Researcher: The target is a DUF2336 domain-containing protein from Sphingomonas.

Target sequence: MDDTNGHEAGQDDTALRRARVQHLLQEAQSLLIEAGARSASVYLERAMACIDVDVADDPTQIAVAAAIMPGESALRRAMGGALTIVGTLLARNDIVALDEFGRLLALFGDVSAVEDPAMGSIIDGWSATIRHAAGEVERPMNA

Starting minibinder sequence: MRERLIKLIKIAKKHNISGEVYVLLGVILALMSAIRKWSERKGDGGKLYKKAKKEALKIQRAVLSEDAFKEVEDLIFN

Folding the sequences together gives this model.
């Protein structure tokens, strides 16, 4: 977080900035709806709801927001790593083989790609990471 | 399993569920499928499955509207 030395002004100044942000986001939401970007407007609506919890002063909420909005490559890799750790723990406890978990994610990616090729590609990448960790490397399967 | 994932996409579109929440629900569906098979194979009386279901429902309740929650619960567990 680049603002580790928080520049606290009085509460009136914070409230003024909060109100300005809400106004700008509301205007942006109207433009998104007008443009037919309904998925984007849903994300914006959720961001607007977070303002009420004073996200700027809550490190946990800041970390969550950063995980949602970071560069696509970093988030993609982090999720793949997390799923690999989960899959490895499942395999060590004989719940599901790591390769089989990867195949389940490949199926998830294949189904997702029908309506959202970019989403499918991301999930397929996670499957490939897991299959590689299991000692196998296969291209994602698209049905 | 494929049919359940296809239905999940339809539910996500119907309720305008975000891509992040959609991915979370898909992973939950895959995990529950794997855990169900494990519980059946080990014959643990469904103990692990029931515990995992309880935790999955807590997550779904926290991220979904009431209407979406009911549809997703039915899809994943029934």
């Amino acid at each position: 977080m680049d603002d580790t030395n928080g520049h606290e002004a009085g509460q009136d100044d914070t409230a003024l900035r909060r109100a300005r942000v809400q106004h700008l986001l509301q205007e942006a939401q109207s433009l998104l709806i007008e443009a037919g970007a309904r998925s984007a407007s849903v994300y914006l609506e959720r961001a607007m709801a977070c303002i009420d919890v004073d996200v700027a002063d809550d490190p946990t909420q800041i970390a969550v927001a950063a995980a949602i909005m970071p560069g696509e490559s970093a988030l993609r890799r982090a999720m793949g790593g997390a799923l690999t750790i989960v899959g490895t723990l499942l395999a060590r406890n004989d719940i599901v083989a790591l390769d089989e978990f990867g195949r389940l994610l490949a199926l998830f990616g294949d189904v997702s790609a029908v309506e959202d090729p970019a989403m499918g590609s991301i999930i397929d990448g996670w499957s490939a990471t897991i299959r590689h960790a299991a000692g196998e490397v296969e291209r994602p399967m698209n049905a | 399993m494929r049919e359940r994932l296809i239905k999940l996409i339809k539910i996500a579109k119907k309720h305008n569920i975000s891509g992040e929440v959609y991915v979370l629900l898909g992973v939950i569906l895959a995990l529950m499928s794997a855990i169900r098979k494990w519980s059946e194979r080990k014959g643990d009386g469904g103990k692990l499955y029931k515990k995992a279901k309880k935790e999955a429902l807590k997550i779904q309740r926290a991220v979904l509207s009431e209407d979406a929650f009911k549809e997703v619960e039915d899809l994943i567990f029934n």

Modeller: All structures and mutation effects here are computed predictions, not measurements.

Researcher: The first round is G26V, in the binder's second helix, where Gly26 only grazes target Phe108. What is the verdict: tighter, looser or the same binding?

Modeller: Looser, by prediction, so the start remains the running best. Val26 cannot be placed reliably, so contacts offer no explanation, though a branched side chain may lack room here.

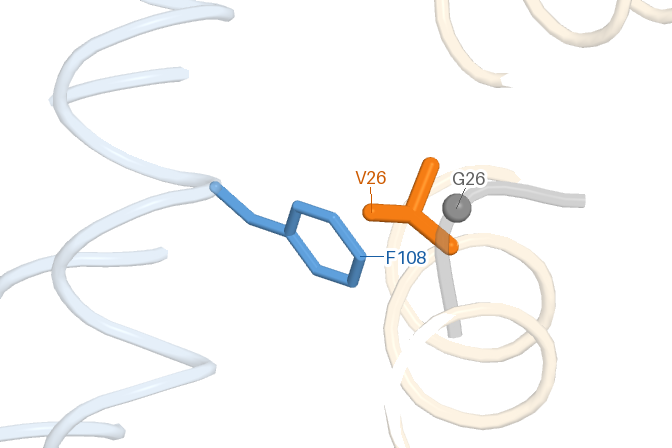
G26V beside target Phe108, with the old residue gray, the new one orange and target residues blue. These views use one predicted model apiece and draw its polar contacts as dashes; the discussion ignores those that don't recur across predictions.

Researcher: On the same helix, Ala30 brushes target Leu104. Does A30I favour or disfavour complex formation?

Modeller: It is strongly favoured in the prediction and enters the running best. Ile30 nestles against target Phe101, Leu104, Leu105 and Phe108, although binder Leu48 loses its packing with target Ile95. Isoleucine probably fills a hydrophobic hollow that alanine leaves mostly empty.

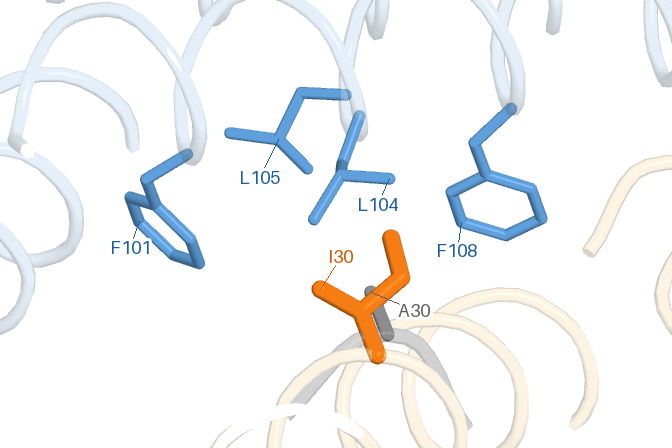
A30I among target Phe101, Leu104, Leu105 and Phe108.

Researcher: Ile9, in the binder's first helix, rests against target Val111 and Glu115. True or false: I9R changes binding very little.

Modeller: False; predicted binding improves, and I9R is kept. Arg9 retains those contacts, reaches target Val114 and hydrogen-bonds to the backbone of Val111. Its long stem and polar tip seem suited to a spot where hydrophobic surface meets an acidic edge.

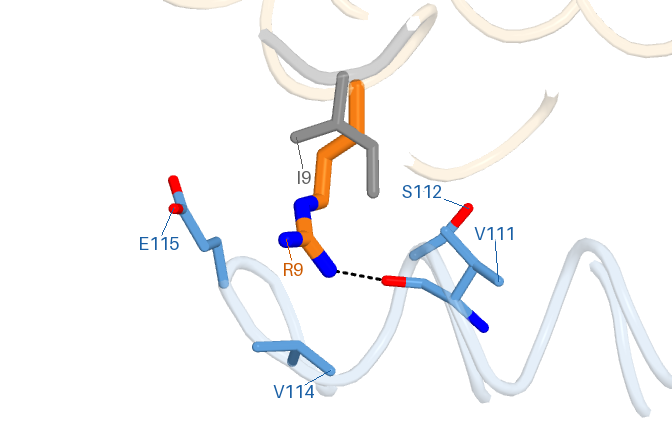
I9R near target Val111, Val114 and Glu115.

Researcher: In the second helix, Val27 lightly touches target Leu83, Leu105 and Phe108, while Leu31 lies against target Phe101. Is V27I with L31I an improvement on the running best?

Modeller: Yes, a predicted improvement, and both carry forward. Ile27 settles against target Leu83, and Ile31 meets target Leu90 as well as Phe101. The hydrophobic fit is probably closer, but neither mutation can take the credit alone.

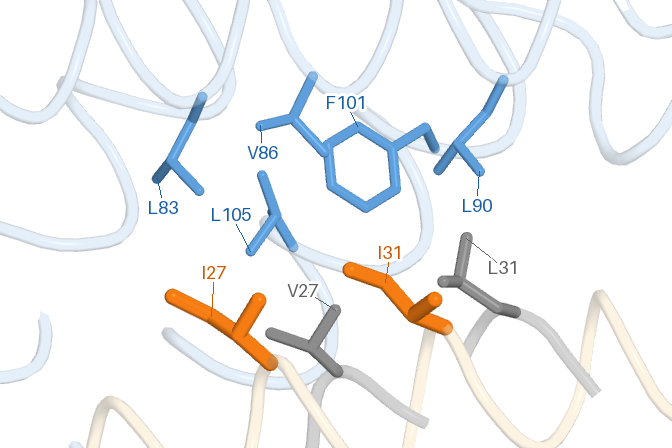
V27I and L31I with target Leu83, Leu90 and Phe101.

Researcher: Leu5, in the first helix, sits against target Leu107, Phe108 and Val111. Is the L5G variant a tighter or looser binder than the running best?

Modeller: It is expected to be looser, so leucine stays. Gly5 only skims target Val111, and binder Arg9 loses its packing there, although binder Leu8 picks up target Phe108. Glycine likely leaves a gap and may also destabilise the helix.

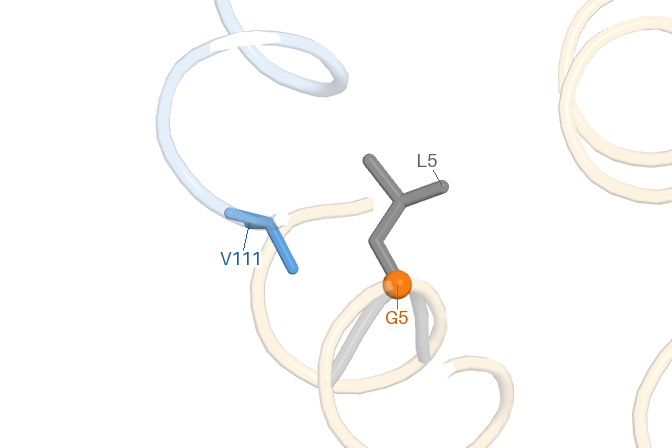
L5G near target Val111, with the old binder laid onto the new pose.

Researcher: Ala34, in the second helix, contacts target Val96. Is complex formation favoured or disfavoured by A34Y?

Modeller: Disfavoured, as computed, so it is dropped. Tyr34 touches target Ile95, Val96 and Leu104 and hydrogen-bonds to Glu100, and binder Ile35 gains target Ile95. However, binder Ile30 loses target Leu105. The ring may disturb the neighbouring fit, so added contacts need not help.

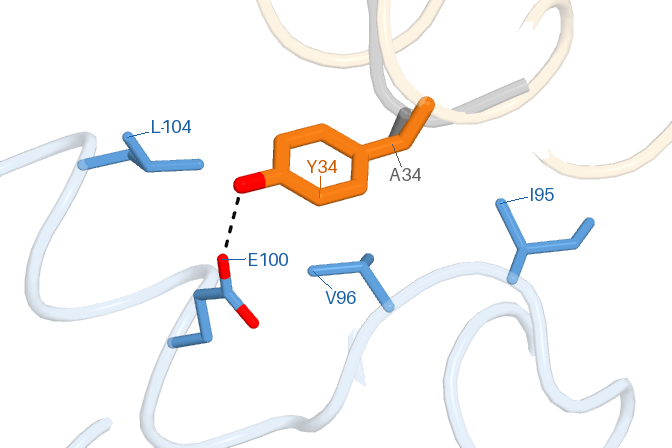
A34Y among target Ile95, Val96, Glu100 and Leu104.

Researcher: Lys13, in the first helix, leans on target Glu115 and forms a salt bridge with it. True or false: K13R makes little difference to binding.

Modeller: True in the prediction, and lysine stays. Arg13 keeps the bridge, and binder Arg9 forms one too. Binder Ile30 gains target Phe108, while Ile31 loses target Leu90. Exchanging these positive side chains apparently offers no net advantage.

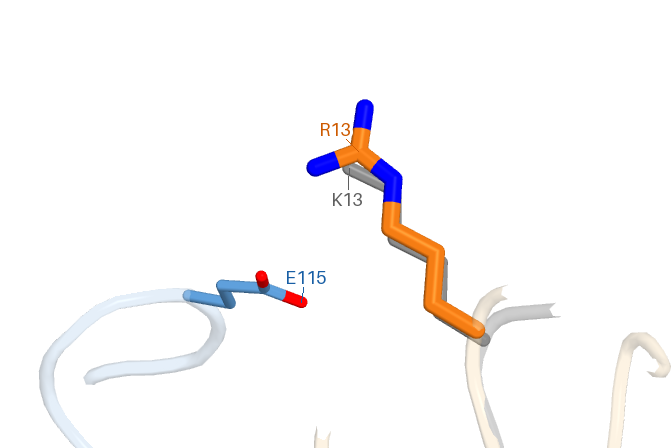
K13R beside target Glu115.

Researcher: Glu20, in the second helix, hydrogen-bonds to target Tyr43. Does E20Q improve on the running best?

Modeller: No, predicted binding is roughly equal, so Glu20 remains. Gln20 has no lasting target contact, suggesting that the hydrogen bond contributes little.

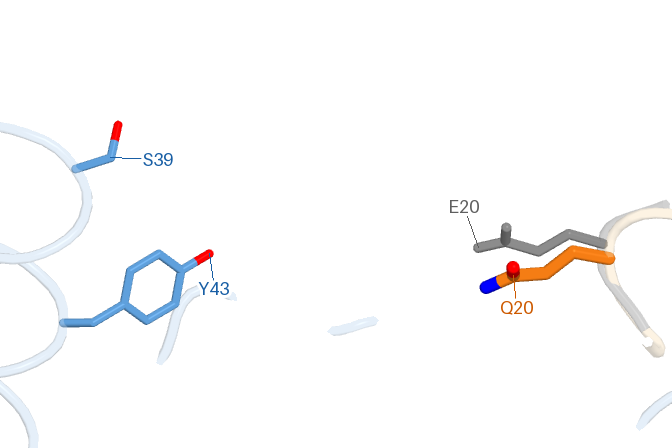
E20Q near target Ser39 and Tyr43.

Researcher: This round pairs Y22N and W38Y in the second helix. Tyr22 lies against target Phe108, Ser112 and Met119, hydrogen-bonding to Ser112. Trp38 rests on target Ile95 and hydrogen-bonds to the backbone of target Asp94. Tighter or looser than the running best?

Modeller: Looser, as modelled, and neither is kept. Asn22 merely grazes target Phe108, while Tyr38 contacts target Asp94 and Ile95. Binder Arg9 trades target Val111 and Val114 for a salt bridge to Glu115, and binder Ile30 gains target Phe108. Losing the Tyr22 ring is a plausible cause, though this round cannot separate the mutations.

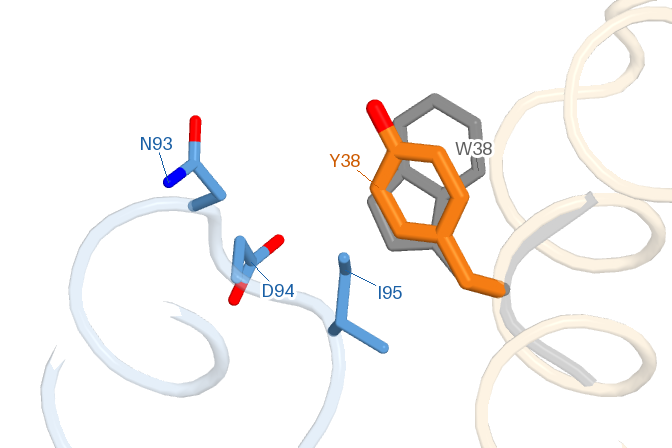
W38Y near target Asn93, Asp94 and Ile95.

Researcher: Binder Ile27 contacts target Leu83, and Leu48, in the third helix, brushes target Ile95. What is the verdict on I27V with L48Y?

Modeller: About the same predicted binding, so neither is adopted. Val27 still meets target Leu83, Tyr48 makes no consistent contact, and binder Lys42 loses its salt bridge to target Asp94. This hints that L31I matters more in the earlier pair, without isolating it.

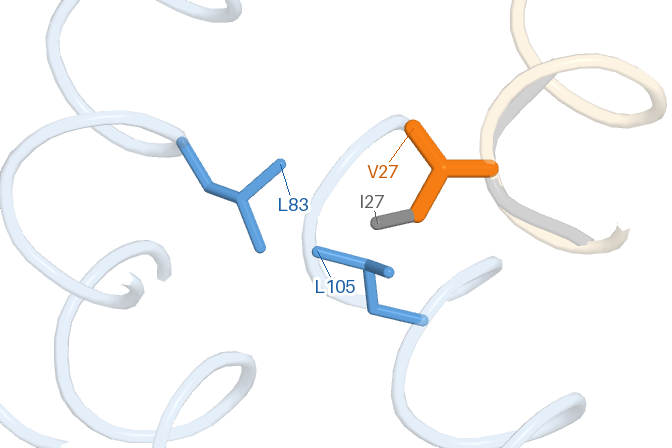
I27V beside target Leu83 and Leu105.

Researcher: Met1, in the binder's opening loop, touches target Leu107. Does M1F favour or disfavour the complex?

Modeller: The prediction disfavours it, so methionine stays. Phe1 contacts target Leu104 instead. Binder Arg9 swaps packing for a salt bridge at target Glu115, Ile30 gains target Phe108, and Ile31 loses target Leu90. The rigid ring may fit less easily than flexible methionine, but these mixed shifts give no clear cause.

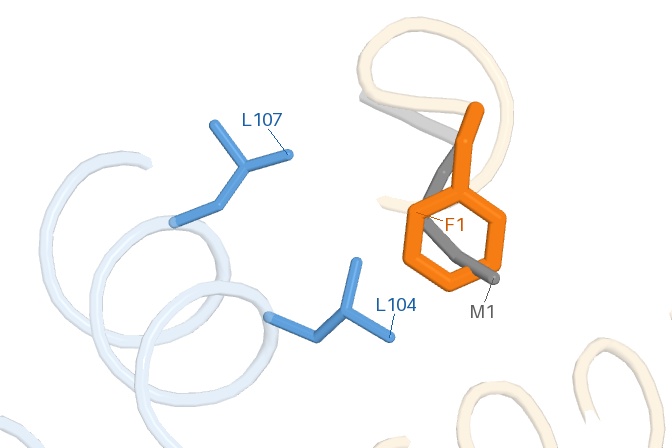
M1F with target Leu104 and Leu107.

Researcher: Binder Tyr22 covers target Phe108, Ser112 and Met119, and Lys42, farther along its helix, bridges to target Asp94. True or false: Y22G with K42L changes binding very little.

Modeller: False; computed binding deteriorates, and both are dropped. Gly22 scarcely reaches target Phe108, Leu42 has no stable contact, and binder Arg9 again loses target Val111 and Val114. The missing ring is the likelier cause, though K42L may contribute.

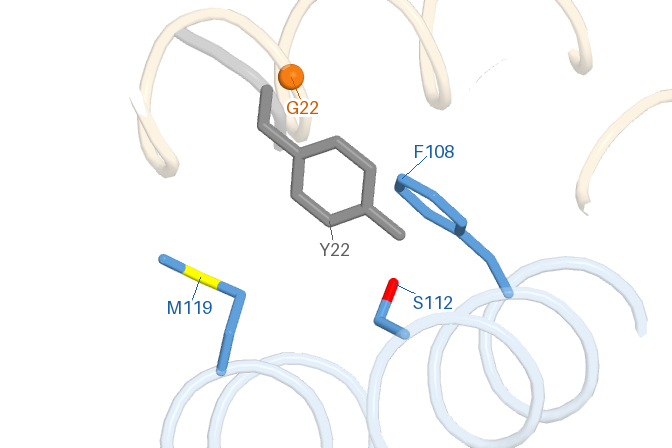
Y22G near target Phe108, Ser112 and Met119.

Researcher: Ile35, in the second helix, just reaches target Ile95. Is I35F an improvement on the running best?

Modeller: No, they are predicted to be roughly equal, so Ile35 stays. Phe35 lies against target Leu90 and Ile95, and the contacts do not explain why this brings no gain.

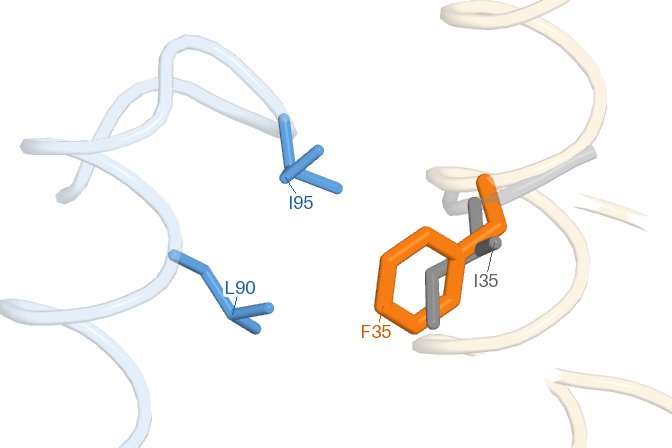
I35F beside target Leu90 and Ile95.

Researcher: K13G removes the binder lysine that pairs with target Glu115. Is that variant tighter or looser?

Modeller: Neither; modelled affinity about matches the running best, which stands. Gly13 makes no lasting contact, but binder Arg9 forms a salt bridge to target Glu115 and may compensate. With arginine and glycine both tolerated, Lys13 looks dispensable.

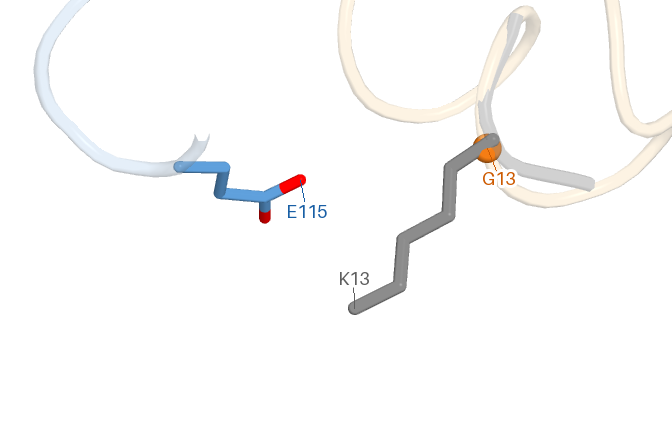
K13G near target Glu115.

Researcher: Now W38Y comes alone, replacing the tryptophan that contacts target Ile95 and the Asp94 backbone. Tighter, looser or the same?

Modeller: Much the same, by prediction, so Trp38 stays. Tyr38 rests against target Asp94 and Ile95 without the hydrogen bond, and binder Leu48 gains packing with Ile95. Either ring seems adequate, which points to Y22N as the cause of the earlier paired loss.

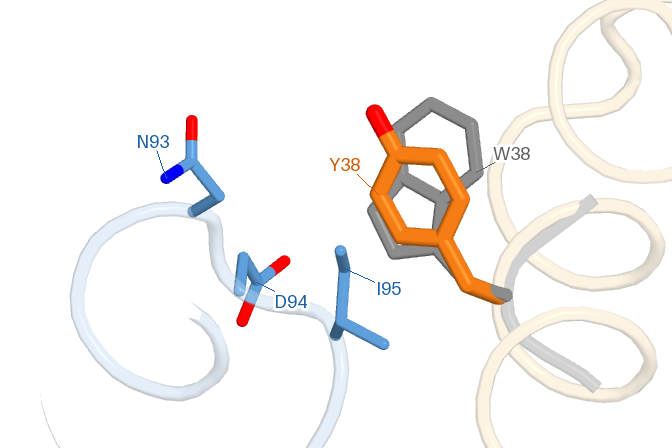
W38Y with target Asn93, Asp94 and Ile95.

Researcher: E20I replaces the binder glutamate that hydrogen-bonds to target Tyr43. Is complex formation favoured or disfavoured?

Modeller: Neither; it is essentially unaffected in the prediction, and Glu20 stays. Ile20, like glutamine, finds no regular partner on the target, so this position probably adds little.

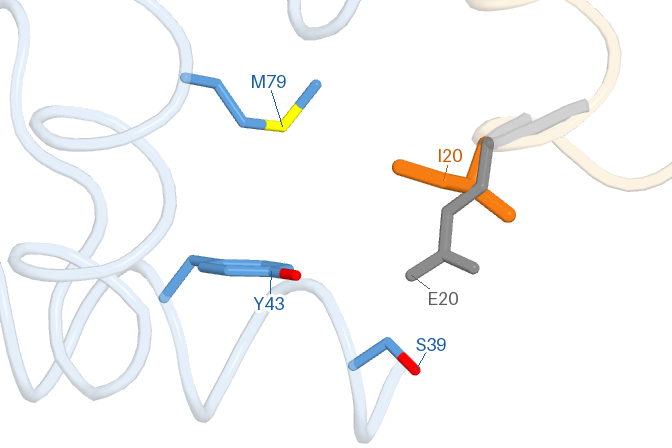
E20I near target Ser39, Tyr43 and Met79.

Researcher: Which design is best overall?

Modeller: The one carrying I9R, V27I, A30I and L31I. It is predicted to bind far better than the start, with a confidently modelled interface.

Its sequence: MRERLIKLRKIAKKHNISGEVYVLLGIILIIMSAIRKWSERKGDGGKLYKKAKKEALKIQRAVLSEDAFKEVEDLIFN

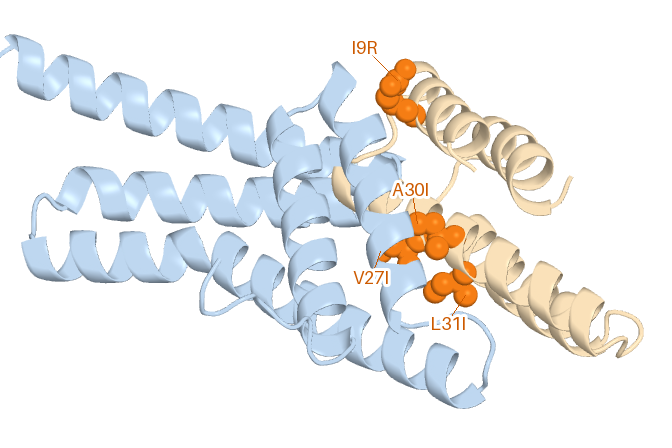
The whole final complex, with the target pale blue, the binder pale orange and side chains that differ from the start as orange spheres.

Researcher: What does this target want from a binder?

Modeller: The predictions favour close hydrophobic packing. Isoleucine at binder position 30, against target Phe101, Leu104 and Leu105, gives the largest gain. Isoleucines at 27 and 31 extend that surface to target Leu83 and Leu90, though valine seems acceptable at 27. Binder Leu5 and probably Tyr22 are needed to cover the area around target Phe108, and arginine at 9 suits the edge at target Val111 and Glu115.

Binder position 38 accepts tryptophan or tyrosine, and positions 13, 20 and 35 tolerate the substitutions tried. The predictions argue against stripping down binder Leu5 or Tyr22, putting phenylalanine at position 1, or adding bulk at Gly26 or Ala34.